The target is a group II intron maturase from Actinomycetes: MAFDKNRKQVYTGFLPAVSPDKLTEMSRKLAAWRIHRRTNQTLSEIARWLNPVLRGWFNYFTVFYPSRVKPLCERIDRHLMRWAQWKYERFKRSDKKARQWLKAVRERAPRLFAHWELRY

The starting design is a 93-residue helical minibinder: DEFVKAAKKHIKKVERQIKDAKKEIKELKKKLKKTKSKEKRADIINDLDAAEDGYELLTFFKKAFIKLLKLVLKIKDPKLKKKYAKKLKRMMQ

The site on the target is mostly helical and rich in arginine, including R28, R34, R37, R68, R75, R78 and R82. Target P20, L23 and Y65 offer a more hydrophobic patch toward one end, and target W86 lies toward the other. The binder lays its second helix along this surface, and mutations fall in that helix unless stated otherwise. All structures and binding effects here are predicted by computation, not measured at the bench.

Each design is made from the current lead, the best design so far, and compared with it.

What happens when the starting design takes D43Y, I45V and L68M? Binder D43 rests against target R34, hydrogen-bonds to H36 and forms a salt bridge with R37. Binder I45 only grazes target R82, and binder L68 lies against target G13 and F14.

Prediction: The design ranks far worse, with no reliable bound arrangement. Removing an acid from a basic patch is a plausible cause, though the mutations are not tested separately.

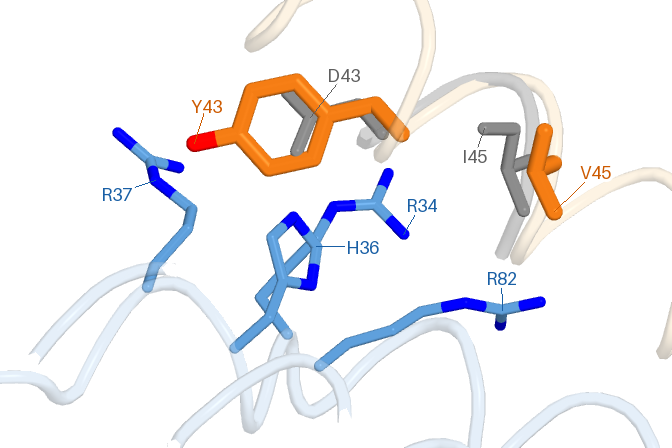
D43Y and I45V near target R34, H36, R37 and R82, with old side chains in gray, new ones in orange and target residues in blue. The close-ups each come from a single predicted structure, whose polar contacts are dashed; some don't hold up in repeat predictions, and the text doesn't count them.

How do K38E, D43M and L58F fare together? Binder K38 touches target W86, binder D43 pairs with target R37, and binder L58 covers target P20 and T24.

Prediction: This is a far poorer predicted binder, and its placement is uncertain. Loss of the D43 carboxylate is again a suspect, but the other mutations may contribute.

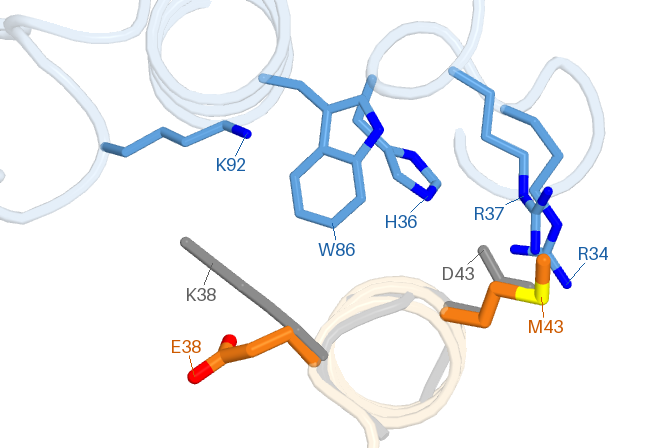
D43M and K38E, laid onto the earlier design's pose, near target R34, H36, R37 and W86.

What follows from E39K, D53E and F60K? Binder E39 forms a salt bridge with target R37 and touches W86. Binder D53 hydrogen-bonds to target S27 and pairs with R68 and R75, while binder F60 leans on target Y65.

Prediction: The ranking is about the same, so the starting design remains the current lead. E53 keeps the aspartate's polar partners, K39 puts positive charge beside target R37, and K60 finds no lasting contact. A new salt bridge from binder K13 to target D21 may offset the losses.

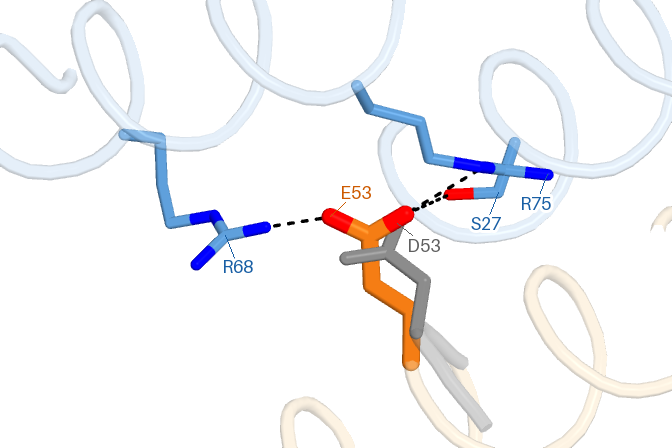
D53E with target S27, R68 and R75.

What does F60V do alone? The binder's phenylalanine ring sits against target Y65.

Prediction: The design ranks better and becomes the current lead. V60 touches both Y65 and R68 of the target. The backbone of binder G54 gains a hydrogen bond to target S27, while binder E56 loses its salt bridge to target R68. The smaller side chain may let the helix settle more comfortably.

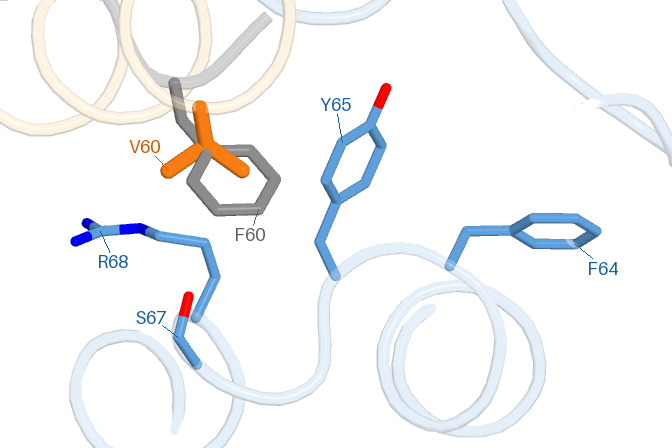
F60V with target F64, Y65, S67 and R68.

With V60 in place, what do L71I and K82E change? Binder L71 touches target N6 and V10, while binder K82, in the third helix, has no regular partner on the target.

Prediction: Expected binding is essentially unchanged, and neither mutation is kept. Neither new residue holds a target contact, suggesting that the leucine's packing contributes little.

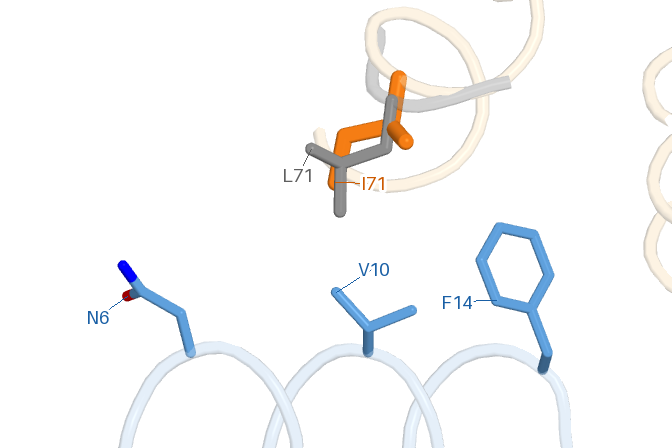
L71I with target N6, V10 and F14.

How does a design with D47K, F61H and K83E compare? Binder D47 pairs with target R34, and binder F61 rests on target P20 and L23. Binder K83, in the third helix, makes no lasting contact.

Prediction: It is a better predicted binder, and all three mutations enter the current lead. H61 keeps the ring's packing, and also touches and hydrogen-bonds to target Y65. K47 and E83 do not engage the target. Nearby, binder N46 gains a hydrogen bond to the target A31 backbone and binder D49 to target H79, while hydrogen bonds to target H36 disappear. Histidine's flat but polar ring may help, although this design cannot assign the credit.

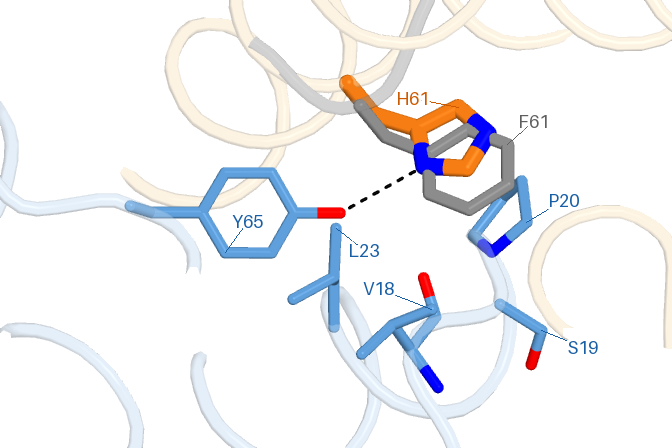
F61H with target V18, S19, P20, L23 and Y65.

What is the effect of G54L? Binder G54 has no side chain, and its backbone hydrogen-bonds to target S27.

Prediction: The design is expected to be a much weaker binder. L54 touches target L23, T24 and S27, but binder N46 loses its bond to target A31, and binder D49 its polar links to target R75 and H79. Leucine probably crowds a place where the helix needs to approach closely.

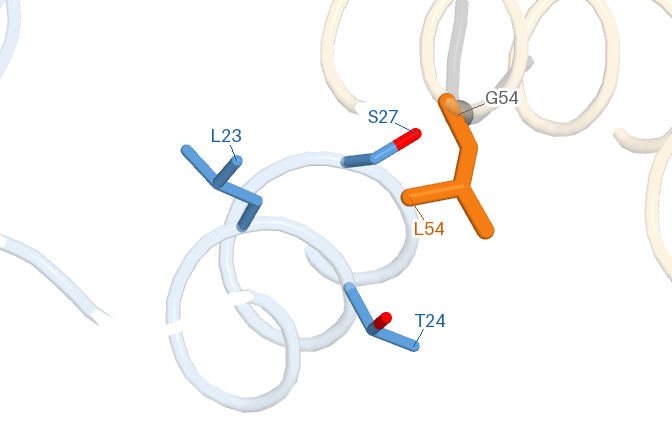
G54L with target L23, T24 and S27.

Where does Y84N rank? In the current lead, this third-helix tyrosine has no persistent target contact.

Prediction: It ranks about level and is not carried forward. Asparagine finds no partner either, so this position appears to matter little to the interface.

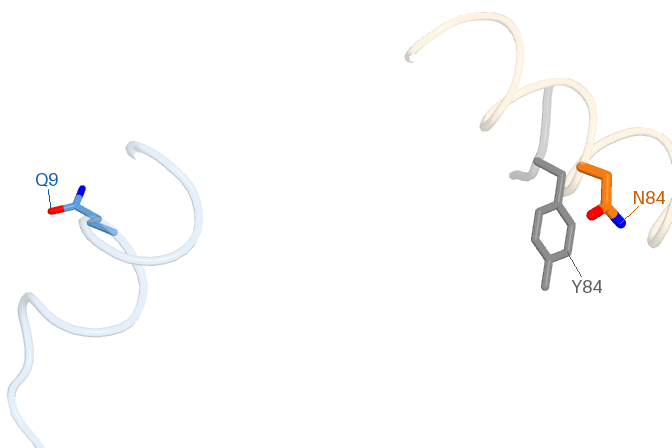
Y84N with target Q9.

What comes of N46T with L57V? Binder N46 hydrogen-bonds to the target A31 backbone, and binder L57 nestles against the target's L23, F61 and R68.

Prediction: The pair ranks far worse. The binder shifts, with T46 against target H36 and H79, and V57 against target P20 and L23. The bond to target A31 goes, as does that from binder D49 to target H79. These shorter, beta-branched residues may lack the necessary reach, and either could be responsible.

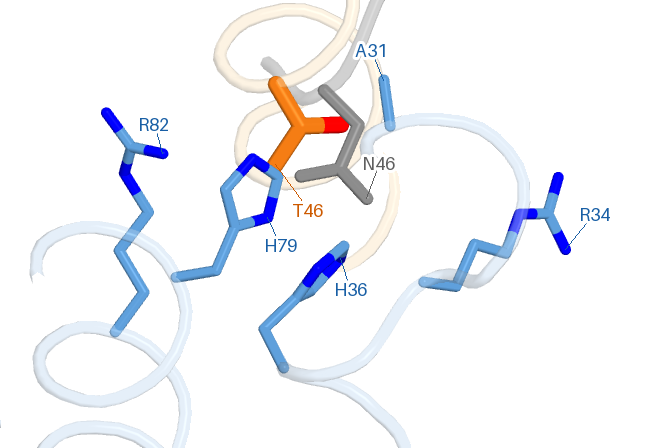
N46T with target A31, R34, H36, H79 and R82.

How do L58E, K63R and K79R affect the design? Binder L58 lies on target P20 and T24. Neither binder K63 nor K79, in its third helix, regularly touches the target.

Prediction: A much weaker binder is expected, and no dependable complex emerges. L58E is the likeliest cause, since it puts a charge against the nonpolar ring of target P20, whereas the other mutations are conservative.

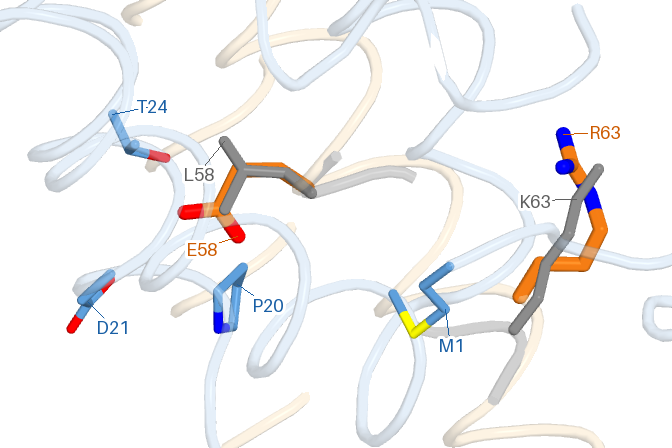
L58E and K63R with target M1, P20, D21 and T24.

What does A50V do? The methyl group of binder A50 sits against target R28.

Prediction: This mutation alone gives a far poorer predicted binder, which cannot be placed with confidence. Valine is only modestly larger, suggesting very little spare room here. Its lower preference for helices may add to the cost.

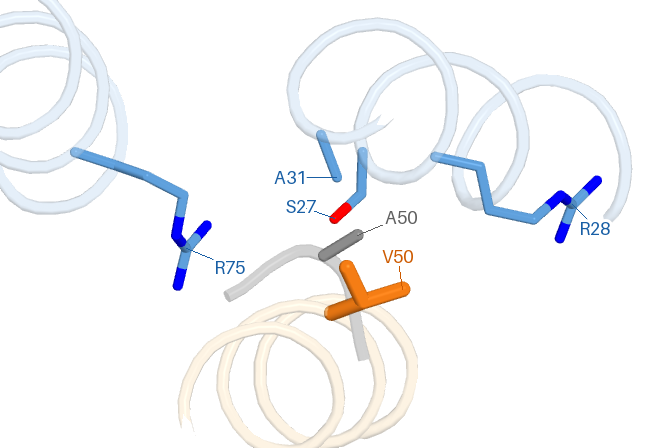
A50V with target S27, R28, A31 and R75.

What if H61F restores the original phenylalanine? Binder H61 touches target P20, L23 and Y65, and hydrogen-bonds to that tyrosine.

Prediction: The design ranks far worse. Binder F61 still touches target P20 and L23 but loses Y65. The binder moves, and its D49 gives up polar links to target R75 and H79. This isolates histidine as important in the current lead, probably because its polar ring helps position the helix.

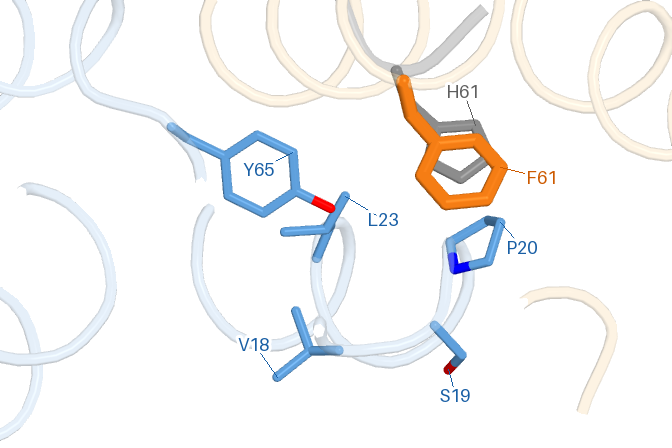
H61F with target V18, S19, P20, L23 and Y65.

How does E39K fare by itself? Binder E39 forms a salt bridge with target R37 and rests on W86.

Prediction: It is a poorer predicted binder. K39 still touches target W86, but the salt bridge is gone and binder L58 slips off target T24. Charge reversal beside an arginine is the likely cost, which the accompanying mutations or the different lead may have masked earlier.

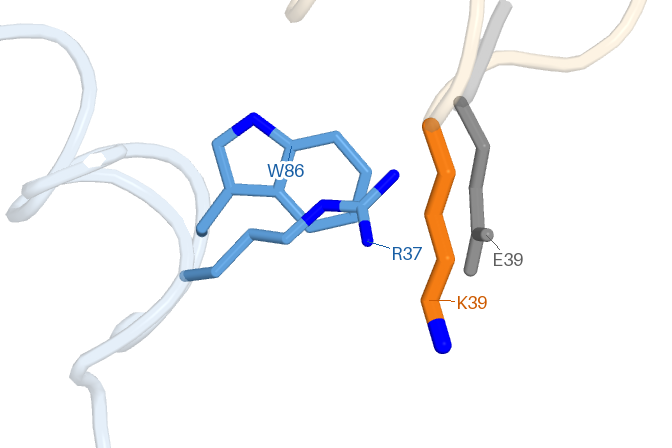
E39K with target R37 and W86.

What results from L58F, V60E and L68I? Binder L58 touches target P20 and T24, and binder V60 touches target Y65 and R68. Binder L68 by now has no consistent partner.

Prediction: The ranking hardly moves, and the current lead stays. F58 keeps the leucine's contacts, and I68 reaches target L15. E60 hydrogen-bonds to target S67 and pairs with R68, but binder D53 loses packing and binder G54 a hydrogen bond at target S27. Gains and losses may cancel. The tolerance of F58 here hints that it was not the main problem alongside K38E and D43M.

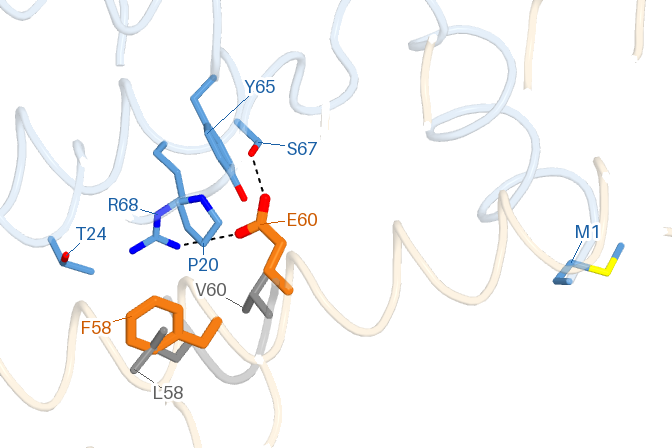
V60E and L58F with target P20, T24, Y65, S67 and R68.

What about E39L? The binder glutamate being replaced pairs with target R37 and lies against W86.

Prediction: The design is expected to be a weaker binder. L39 touches both target residues but cannot form a salt bridge, and binder D43 loses its pairing with target R34. Together with E39K, this suggests that packing does not make up for the negative charge.

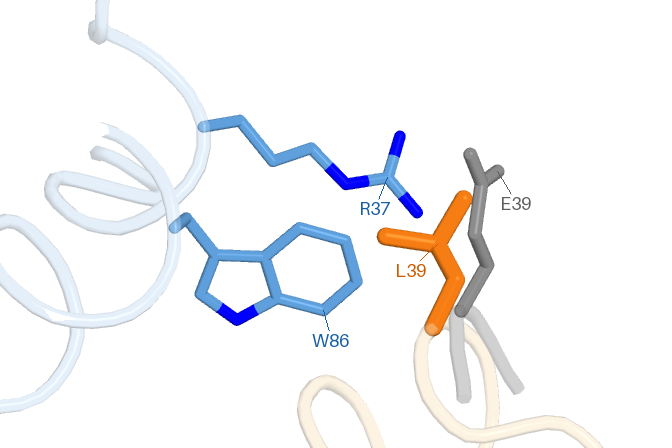
E39L with target R37 and W86.

How do D49Q and A50I perform? Binder D49 forms salt bridges with target R75 and R78 and hydrogen-bonds to H79. Binder A50 touches target R28.

Prediction: The design ranks far worse, with no trustworthy pose from which to read contacts. Isoleucine probably crowds position 50, as inferred for valine. Neutralizing D49 may add to the damage, but its share is unknown.

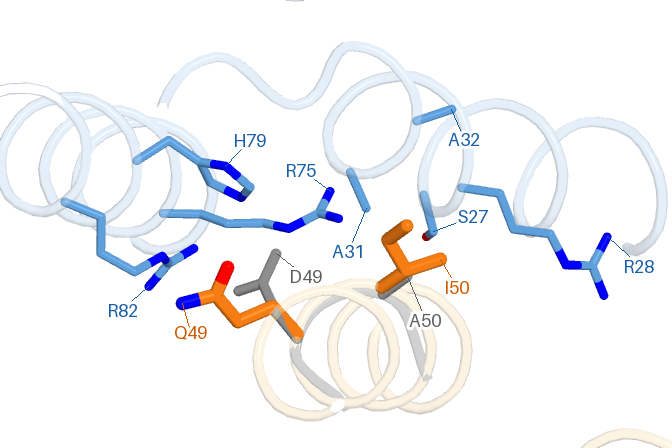
A50I and D49Q, laid onto the earlier design's pose, near target S27, R28, A31, R75, H79 and R82.

What happens when V60Q accompanies H61F? Binder V60 lies against target Y65 and R68, while binder H61 touches target P20 and L23 and hydrogen-bonds to Y65.

Prediction: The result is a far poorer predicted binder. Q60 keeps the valine's contacts and adds a hydrogen bond to target S67. Binder F61 touches target P16, P20 and L23 but not Y65, and binder D49 again loses its salt bridge to target R75. Given the result for H61F alone, losing histidine is probably explanation enough.

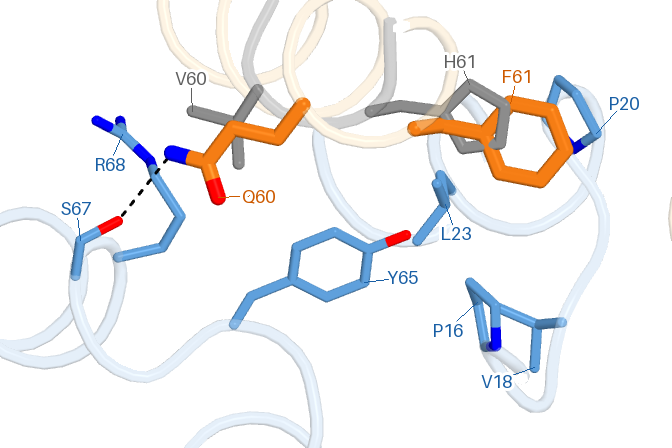
H61F and V60Q with target P16, P20, L23, Y65, S67 and R68.

Where does K47D with D53L rank? Binder K47 has no stable partner. Binder D53 hydrogen-bonds to target S27 and forms salt bridges with R68 and R75.

Prediction: It ranks better, and both mutations enter the current lead. The binder shifts, D47 regains its salt bridge with target R34, and L53 lies against target L72 and R75. Binder D43 also recovers its hydrogen bond to target H36. Leucine may suit the nonpolar surface of target L72 and the arginine's hydrocarbon stem, but its effect cannot be separated from that of the restored acid.

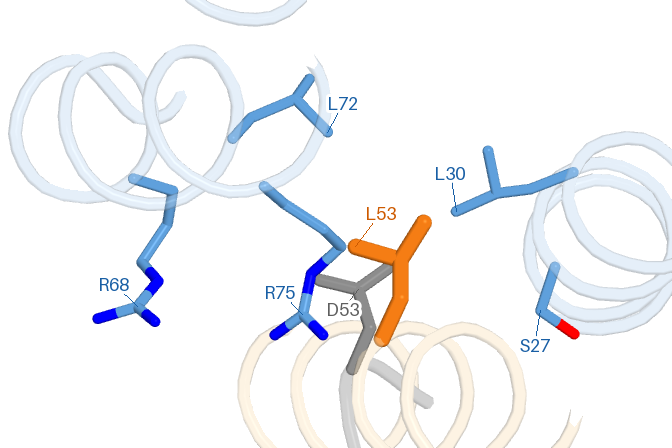
D53L with target S27, L30, R68, L72 and R75.

What does L68W change? Binder L68 has no sustained contact with the target.

Prediction: Expected binding is much the same, and the mutation is not kept. W68 reaches target F14, and binder M91 touches target A17. Extra packing at this edge of the site seems to add little.

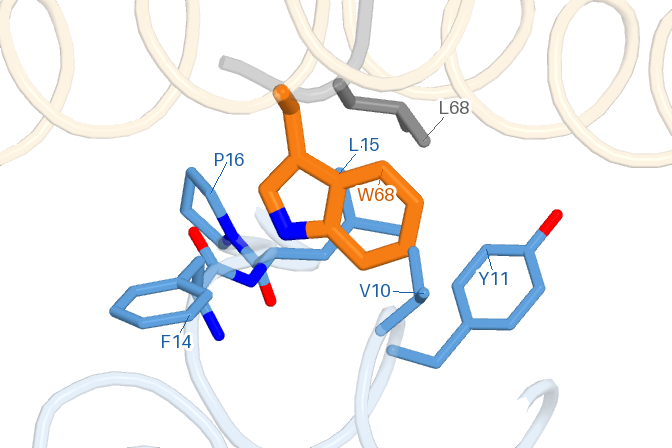
L68W with target V10, Y11, F14, L15 and P16.

The best design overall is the lead produced by K47D and D53L: DEFVKAAKKHIKKVERQIKDAKKEIKELKKKLKKTKSKEKRADIINDLDAAELGYELLTVHKKAFIKLLKLVLKIKDPKLKKEYAKKLKRMMQ

It differs from the start by D53L, F60V, F61H and K83E, with position 47 back at aspartate. It ranks far better than the starting design, and its interface is predicted with confidence.

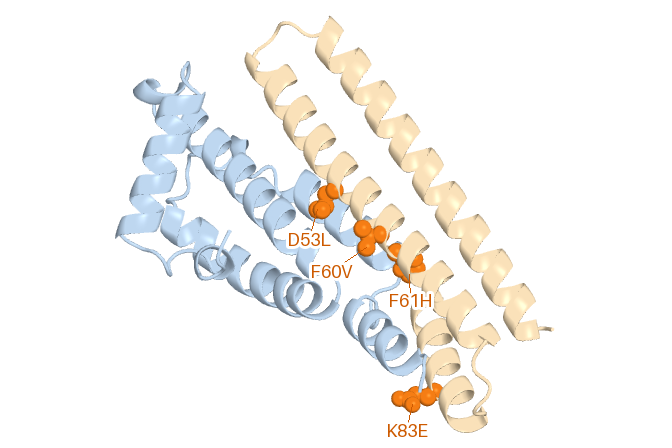
The whole final complex, with the target in pale blue, the binder in pale orange and side chains that differ from the start as orange spheres.

For this target, the predictions favor a helix that presents acids to the arginine-rich stretch. In the best design, binder D43 pairs with target R37, binder D47 with target R34, binder D49 with target R75, R78 and R82, and binder E56 with target R68 and R75. Most of these rest on modelled contacts and combined mutations. Single mutations do favor glutamate over lysine or leucine at binder position 39, although in the best design it only packs against target W86. Not every acid is needed, since leucine serves at binder position 53 when accompanied by D47.

Toward the hydrophobic patch, the predictions favor leucine at binder position 57, a nonpolar residue at 58, valine over phenylalanine at 60, and histidine over phenylalanine at 61. The histidine's hydrogen bond to target Y65 is absent from the best design, so that bond may not be its whole contribution. Between these regions, they favor keeping binder N46 for hydrogen bonding, and A50 and G54 for a close approach. The clearest things to avoid are added bulk at binder positions 50 and 54 and a return to phenylalanine at 61. Less certainly, the predictions also argue against removing the acid at 43, putting a charge at 58, or shortening residues 46 and 57 together.